# A nanobody against the sheet of a lipocalin-like protein

The exposed face of a β-sheet poses a mixed chemical problem. Here valines and a leucine lie among threonines, serines and glutamines, with a lysine alongside, so a binder must cover greasy side chains while accommodating their polar neighbours. The target is a lipocalin-like domain-containing protein from Spirosomataceae. All structures and binding outcomes here are computed, not measured.

Target sequence: MKRIALFLLLLAGVALSCKKSGGTDNVTPVDPRDRMVGSYTVGGQISITSGSRTLTPTSFSGTVGVTKSTQPTELYLDFDLQSGKERLTASLKDSSFTVLDKKTEPIILNGTSFVGQYTATGQFLREGKDQKFTFVSVSQDVDLKKLTAITGTKK

Starting nanobody: EVQLVESGGGVVQPGGSLRLSCAASGSISRIALMAWYRQAPGKQRELVALIFSPGTTNSADSVKGRFTISRVNAKDTVYLQMNSLRPEDTALYYCYMVTIRDGVIQEYWGQGTLVTVSS

Predicted complex (target, then binder):
Amino acid sequence: MKRIALFLLLLAGVALSCKKSGGTDNVTPVDPRDRMVGSYTVGGQISITSGSRTLTPTSFSGTVGVTKSTQPTELYLDFDLQSGKERLTASLKDSSFTVLDKKTEPIILNGTSFVGQYTATGQFLREGKDQKFTFVSVSQDVDLKKLTAITGTKK
Amino acid sequence: EVQLVESGGGVVQPGGSLRLSCAASGSISRIALMAWYRQAPGKQRELVALIFSPGTTNSADSVKGRFTISRVNAKDTVYLQMNSLRPEDTALYYCYMVTIRDGVIQEYWGQGTLVTVSS
């Protein structure tokens, strides 16, 4: 118990010196998602191929909201396009991301809906001061393919 | 004009291996997606495997575990490693690439390279 006298000395001196480097020694880890979060103005195209025939691509525009999910390496992508609204969850690795929670997507050809197997990925990049992303998805059902390409620039 | 040039096709026995390669003959940039398609006689063209520029891949169920798509980083070259080949893999194999610039798609097709698997 009398080793508490040792602690008294330590408390006086150590409290001042152990109080922590609240300055430059406390480096907060940078969350790579911080630069990516925001509202993006987007433009894109859809190309549908049936067998060997590719239909004329259609263009579209809209917005994509990028927010953090509760998982530290995941983002929400909130699409608000002419075709409608959709939220996707993406896994981020470095600057690249892969969509996790969508496995199928309809392919509409002449009013008929086909179920395509869906894969999508993208990449965040900087061009000068602009934060941007590219996004590409493929939906495939036998010889029917829907290719969607999107480029976004943060507002 | 950009042309895609395939190579590596040929005649091989069942159970054998081949490696296909494809490169662009001109200047091509902003490649977002590369893929291999195939068309057997009397059949529709079908996706074999694709690779997105960040590295994510997808393959047809009929070739999973046997075929591997890959690319050389920062280059316009794509490969298809084909192992455990079967007679039903006999087809004309096409290289396919997609570029995206400001949301605009440009698609490129190769002329095809023939793979024949015969006993």

Numbering is sequential along each chain, not by an antibody scheme. Initially, the binder's CDR2 lies over target Thr119, Thr121, Val136 and Val138, while CDR3 covers target Gln45, Lys145, Leu147 and Ala149. Each variant is built on the best design so far and compared with it.

## The CDRs across the sheet

For the R30I, T56L, I100L, V104G variant, we'd expect binding to be far weaker than the starting design's. The replacements remove a salt bridge to target Glu127 and a hydrogen bond to target Thr98, and reshape CDR3. No reliable pose emerges, so blame cannot be assigned.

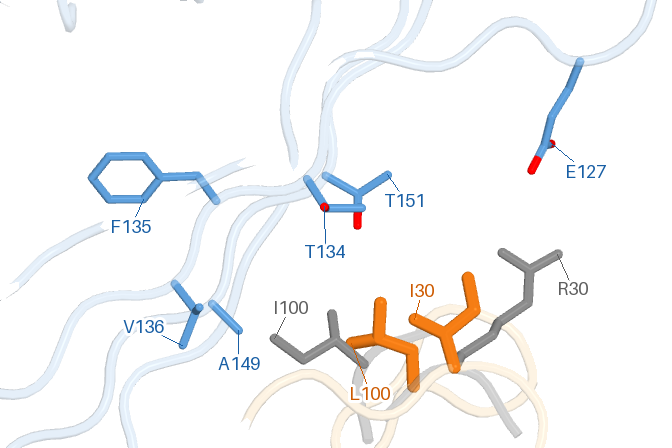
I100L and R30I overlaid on the earlier pose near target Glu127, Val136 and Ala149, with old side chains gray, new ones orange and target residues blue. Only one of the repeated predictions is pictured each time, with dashes for its possible hydrogen bonds; some don't hold up in repeat predictions, and the text doesn't count them.

What the Y96R, I100T, D102G variant does to predicted binding is reduce it sharply, leaving its placement uncertain. Binder Tyr96 normally hydrogen-bonds to target Lys145, which arginine might repel. Threonine also offers target Val136 and Ala149 less hydrophobic surface than binder Ile100 does.

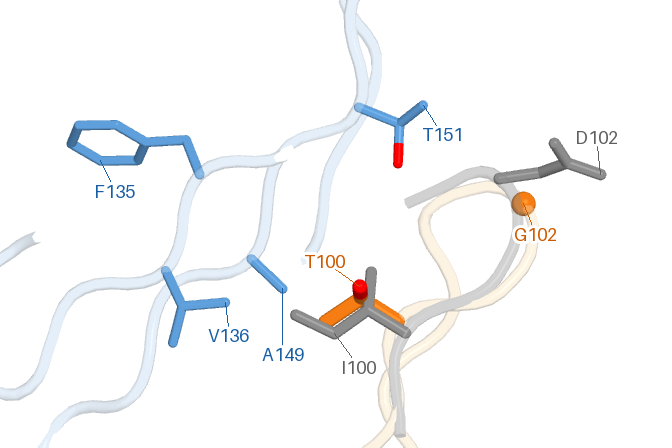
I100T and D102G with target Val136, Ala149 and Thr151.

F52S: a much worse binder in the prediction, with no dependable pose. Binder Phe52 spans target Thr119, Thr121, Val136 and Val138. With the rest of the loop unchanged, serine probably leaves that patch uncovered.

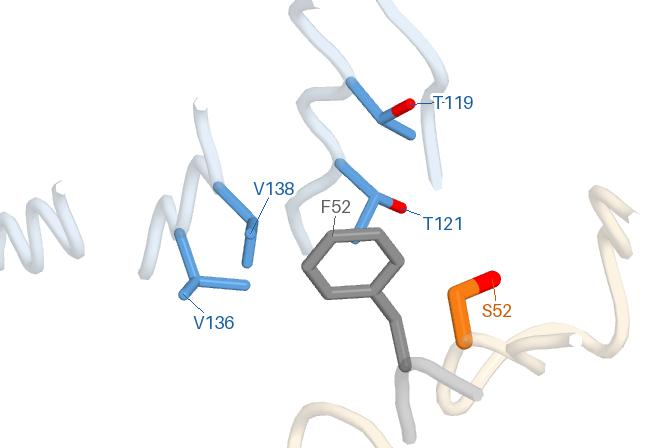
F52S with target Thr119, Thr121, Val136 and Val138.

Variant R30I, L50F, T56S, Y96F is predicted to be strongly affinity-lowering. It gives up the charge facing target Glu127 and the hydroxyl bonded to target Lys145, and enlarges the leucine resting on target Val138. Without a settled pose, these effects stay entangled.

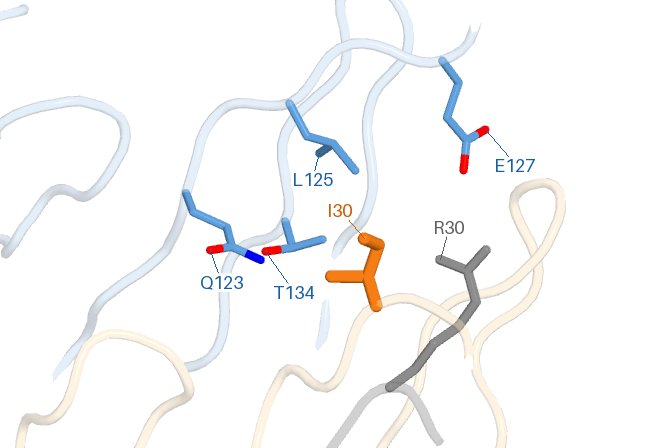
R30I with target Gln123, Leu125 and Glu127.

For the L33D, F52M, G103L, I105N variant, we'd expect far weaker binding. Its new contacts are uncertain, but the binder's Phe52 ring is gone, and its Ile105, which lies against target Gln45, Leu147 and Ala149, turns polar. Lost hydrophobic cover is a plausible cause.

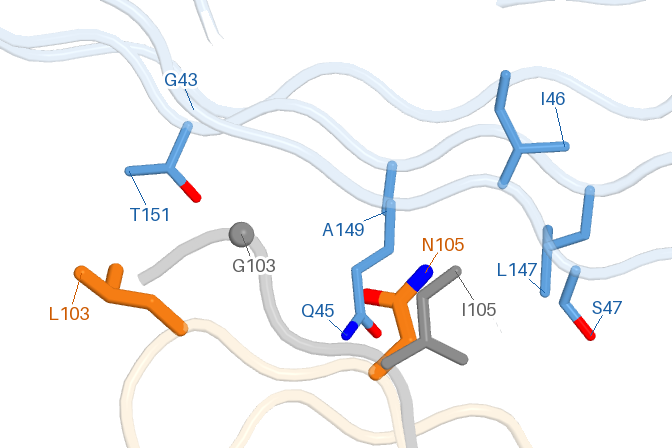
G103L and I105N overlaid on the earlier pose near target Gln45, Leu147 and Thr151.

What A32Q, S53A, T56S and E107Y do to modelled binding is reduce it greatly. Binder Glu107 pairs with target Lys145 and hydrogen-bonds to target Ser47, and tyrosine cannot supply its charge. That is only one suspect, since the variant cannot be placed reliably.

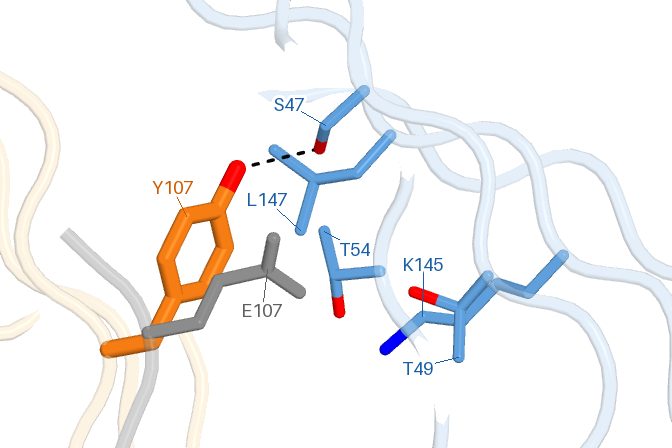
E107Y with target Ser47, Lys145 and Leu147.

## Polar contacts and their neighbours

T56L: a worse predicted binder than the starting design, which remains the best so far. Binder Thr56 hydrogen-bonds to target Thr98, whereas leucine merely rests against target Thr98 and Thr119. A purely greasy side chain seems a poor match for these hydroxyl-bearing residues.

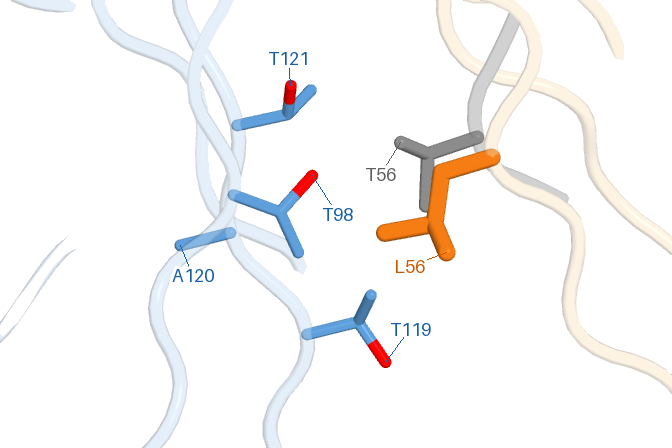
T56L with target Thr98 and Thr119.

Variant V104I is computed to be affinity-preserving and is not kept. Either side chain only grazes target Gln45. The backbone hydrogen bond between binder Gly103 and that glutamine disappears without evident cost.

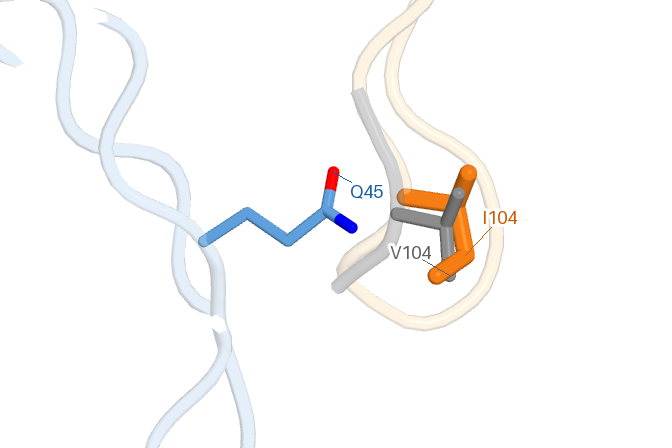
V104I beside target Gln45.

For the N58F variant, we'd expect weaker binding. Binder Asn58 hydrogen-bonds to target Thr119, while phenylalanine just leans on it. A bulky ring probably suits this polar spot less well than a small polar group.

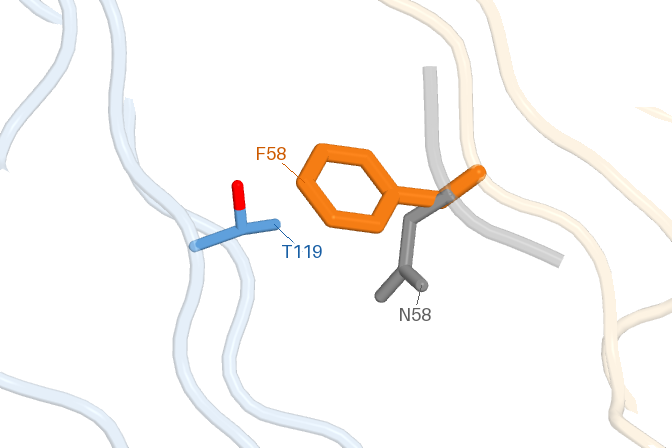
N58F beside target Thr119.

Together, R30K, L50F, S53F and Y96F reduce predicted binding severely and give no trustworthy pose. Lysine retains the charge that faces target Glu127, but new rings near target Val138 and Gln123 may crowd CDR2, and the hydroxyl serving target Lys145 is again missing.

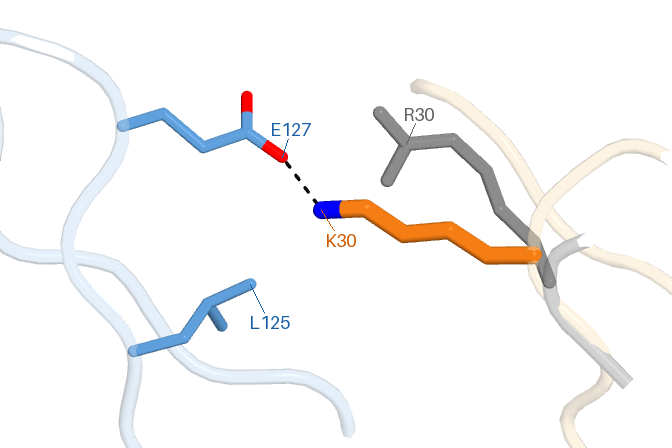
R30K with target Leu125 and Glu127.

P54R: a far worse binder, as modelled. Binder Pro54 sits against target Ser96 and Thr121. Arginine gains hydrogen bonds to target Ser96 and Gln123 but leaves Thr121, while binder Phe52 loses target Val138 and binder Gly103 loses its bond to target Gln45. The long side chain may disturb more packing than its new bonds repay.

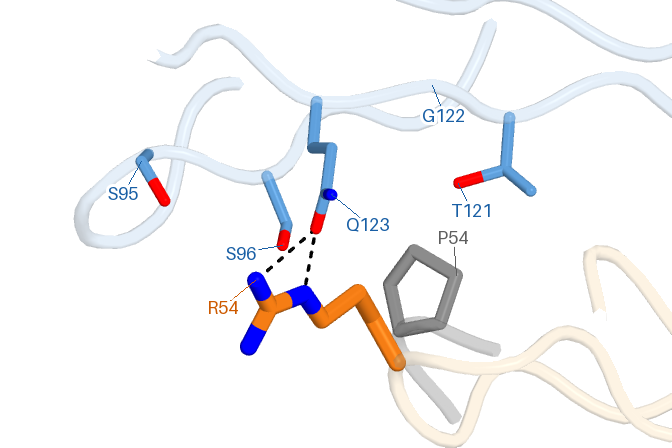
P54R with target Ser96, Thr121 and Gln123.

Variant L50H, P54G, Y96F, V98E is predicted to lower affinity greatly, and its placement is unresolved. Binder Leu50 and Val98 normally cover target Val138 and Leu147. Burying polar or charged groups there is probably costly, though the other replacements may contribute.

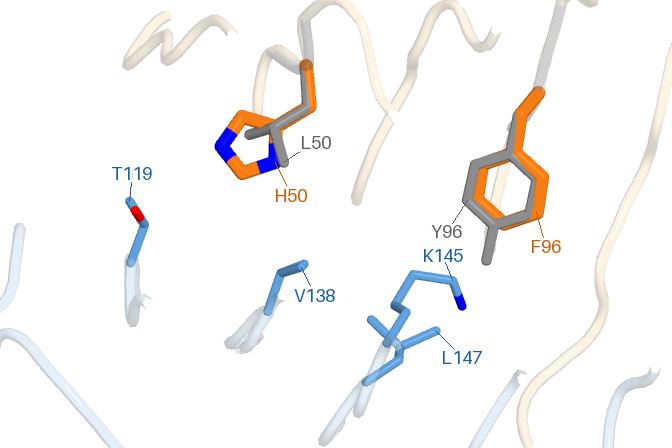
L50H and Y96F overlaid on the earlier pose near target Val138 and Lys145.

For the E107Q variant, we'd expect weaker binding. Glutamine keeps the hydrogen bond to target Ser47 and the contact with target Leu147, but loses the salt bridge to target Lys145. Because the shape hardly changes, this points to the charge itself.

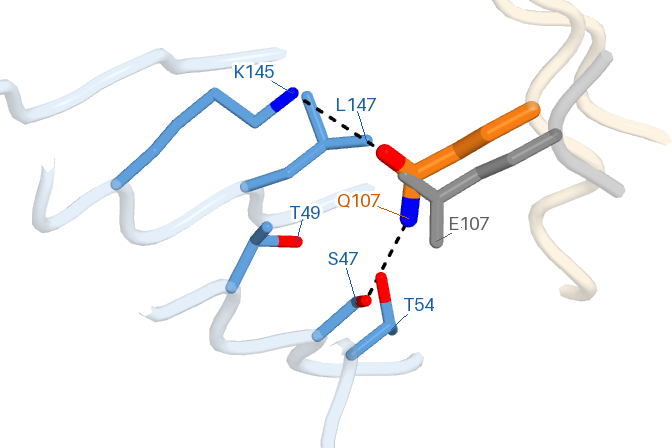
E107Q with target Ser47, Lys145 and Leu147.

What F52Y does to predicted binding is essentially nothing, so phenylalanine stays. Tyrosine preserves the ring's packing and adds hydrogen bonds to target Thr119 and the backbone of target Val138. Binder Asn58 meanwhile loses its bond to Thr119, and that loss or the cost of burying a hydroxyl may cancel the gain.

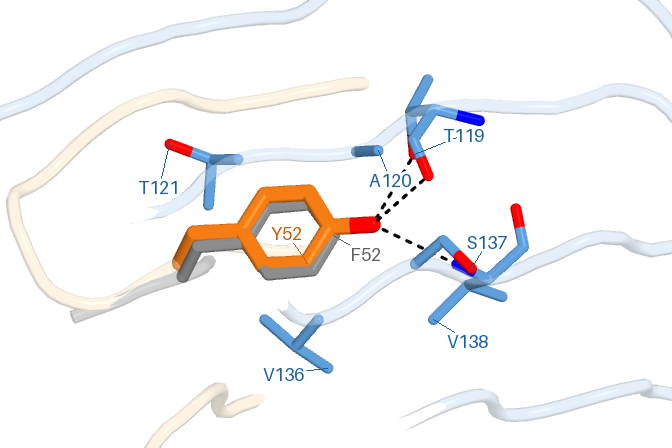
F52Y with target Thr119, Thr121, Val136 and Val138.

## The loop tips and surrounding strands

G103A: a better predicted binder, and now the best design so far. Alanine keeps the backbone hydrogen bond to target Thr151 and trades the one to target Gln45 for contact with target Gly43 and Gly44. Its methyl plausibly fills space those glycines leave open. Binder Tyr96 also settles against target Lys145.

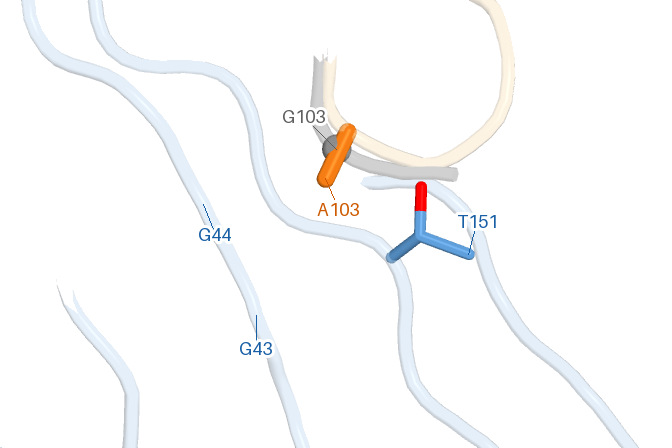
G103A with target Gly43, Gly44 and Thr151.

Variant F52T, S53L, P54T, T56K is computed to be affinity-enhancing over the Ala103 design, and is carried forward. Binder Thr52 and Thr54 both hydrogen-bond to target Thr98, while Lys56 only lies against it. Binder Thr54 also touches target Lys93, Ser96 and Phe97, and the backbone of binder Leu53 bonds to target Thr121.

The ring at binder position 52 is gone, but binder Leu33 now reaches target Thr121 and Val138, and binder Leu50 meets target Thr119. This repacking may explain why a small residue works here when serine alone does not, although no single replacement can take the credit.

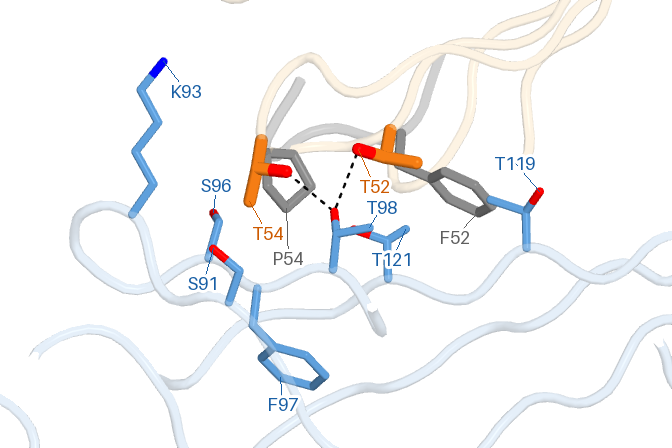
P54T and F52T, with the old binder overlaid on the new pose, near target Ser96, Thr98 and Thr121.

For the R30G, T52F, L53S, T54P variant, we'd expect weaker binding than the best design so far, so it is dropped. The restored ring regains its old patch, but the loop's hydrogen bonds to target Thr98 and Thr121 vanish, as does binder Leu33's packing on target Thr121 and Val138. The salt bridge to target Glu127 goes too, so CDR2 may not bear the whole loss.

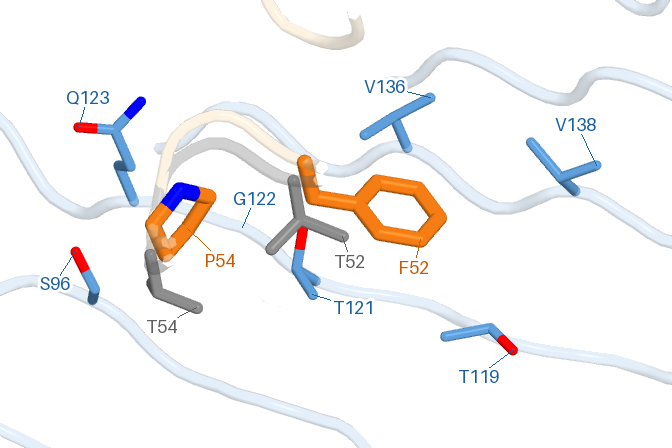
T54P and T52F, with the old binder overlaid on the new pose, near target Ser96, Thr121 and Val138.

What R30L, N58D and Y96N do to predicted binding is improve it, and all are kept. Binder Leu30 gives up the salt bridge to target Glu127 and rests on target Gln123, while binder Asp58, like the asparagine before it, only brushes target Thr119. Binder Asn96 retains the hydrogen bond to target Lys145, and binder Tyr37 gains one, perhaps because its smaller neighbour leaves room. Binder Val98 regains target Leu147, and the backbone of binder Ile105 bonds to target Gln45. The individual contributions cannot be separated.

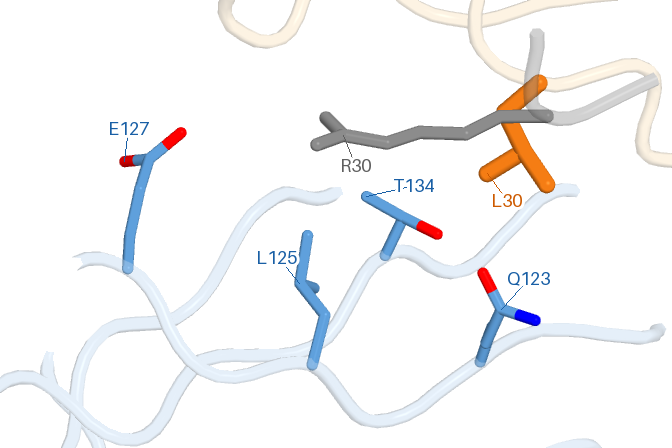
R30L with target Gln123, Leu125 and Glu127.

## The whole interface

The best design overall carries R30L, F52T, S53L, P54T, T56K, N58D, Y96N and G103A. It is predicted to bind far better than the start, with a confidently modelled interface.

Final sequence: EVQLVESGGGVVQPGGSLRLSCAASGSISLIALMAWYRQAPGKQRELVALITLTGKTDSADSVKGRFTISRVNAKDTVYLQMNSLRPEDTALYYCNMVTIRDAVIQEYWGQGTLVTVSS

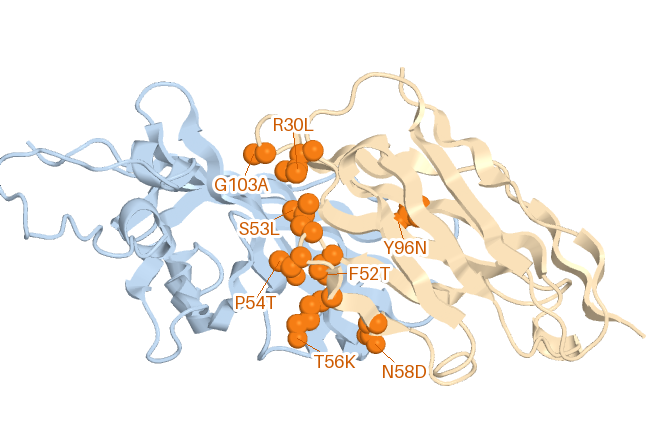
The final complex, with the target pale blue, the binder pale orange and side chains that differ from the start as orange spheres.

The predictions favor aliphatic cover for the sheet's hydrophobic residues: binder Leu33 over target Val136 and Val138, and binder Val98, Ile100 and Ile105 across target Leu147 and Ala149. Around target Lys145, they favor a negative charge at binder position 107 and hydrogen-bonding side chains at 37 and 96. Alanine at binder position 103 suits the spot near target Gly44.

In CDR2, the preferred arrangement has threonines at 52 and 54 bonding to target Thr98, taken as a set with binder Leu53 and Lys56. In the original loop, position 52 does better with an aromatic ring than with serine. The predictions argue against leucine at binder position 56, phenylalanine at 58 or arginine at 54 as lone replacements, and against neutralizing binder Glu107. Extra hydrogen bonds seem worthwhile only when the neighbouring packing accommodates them.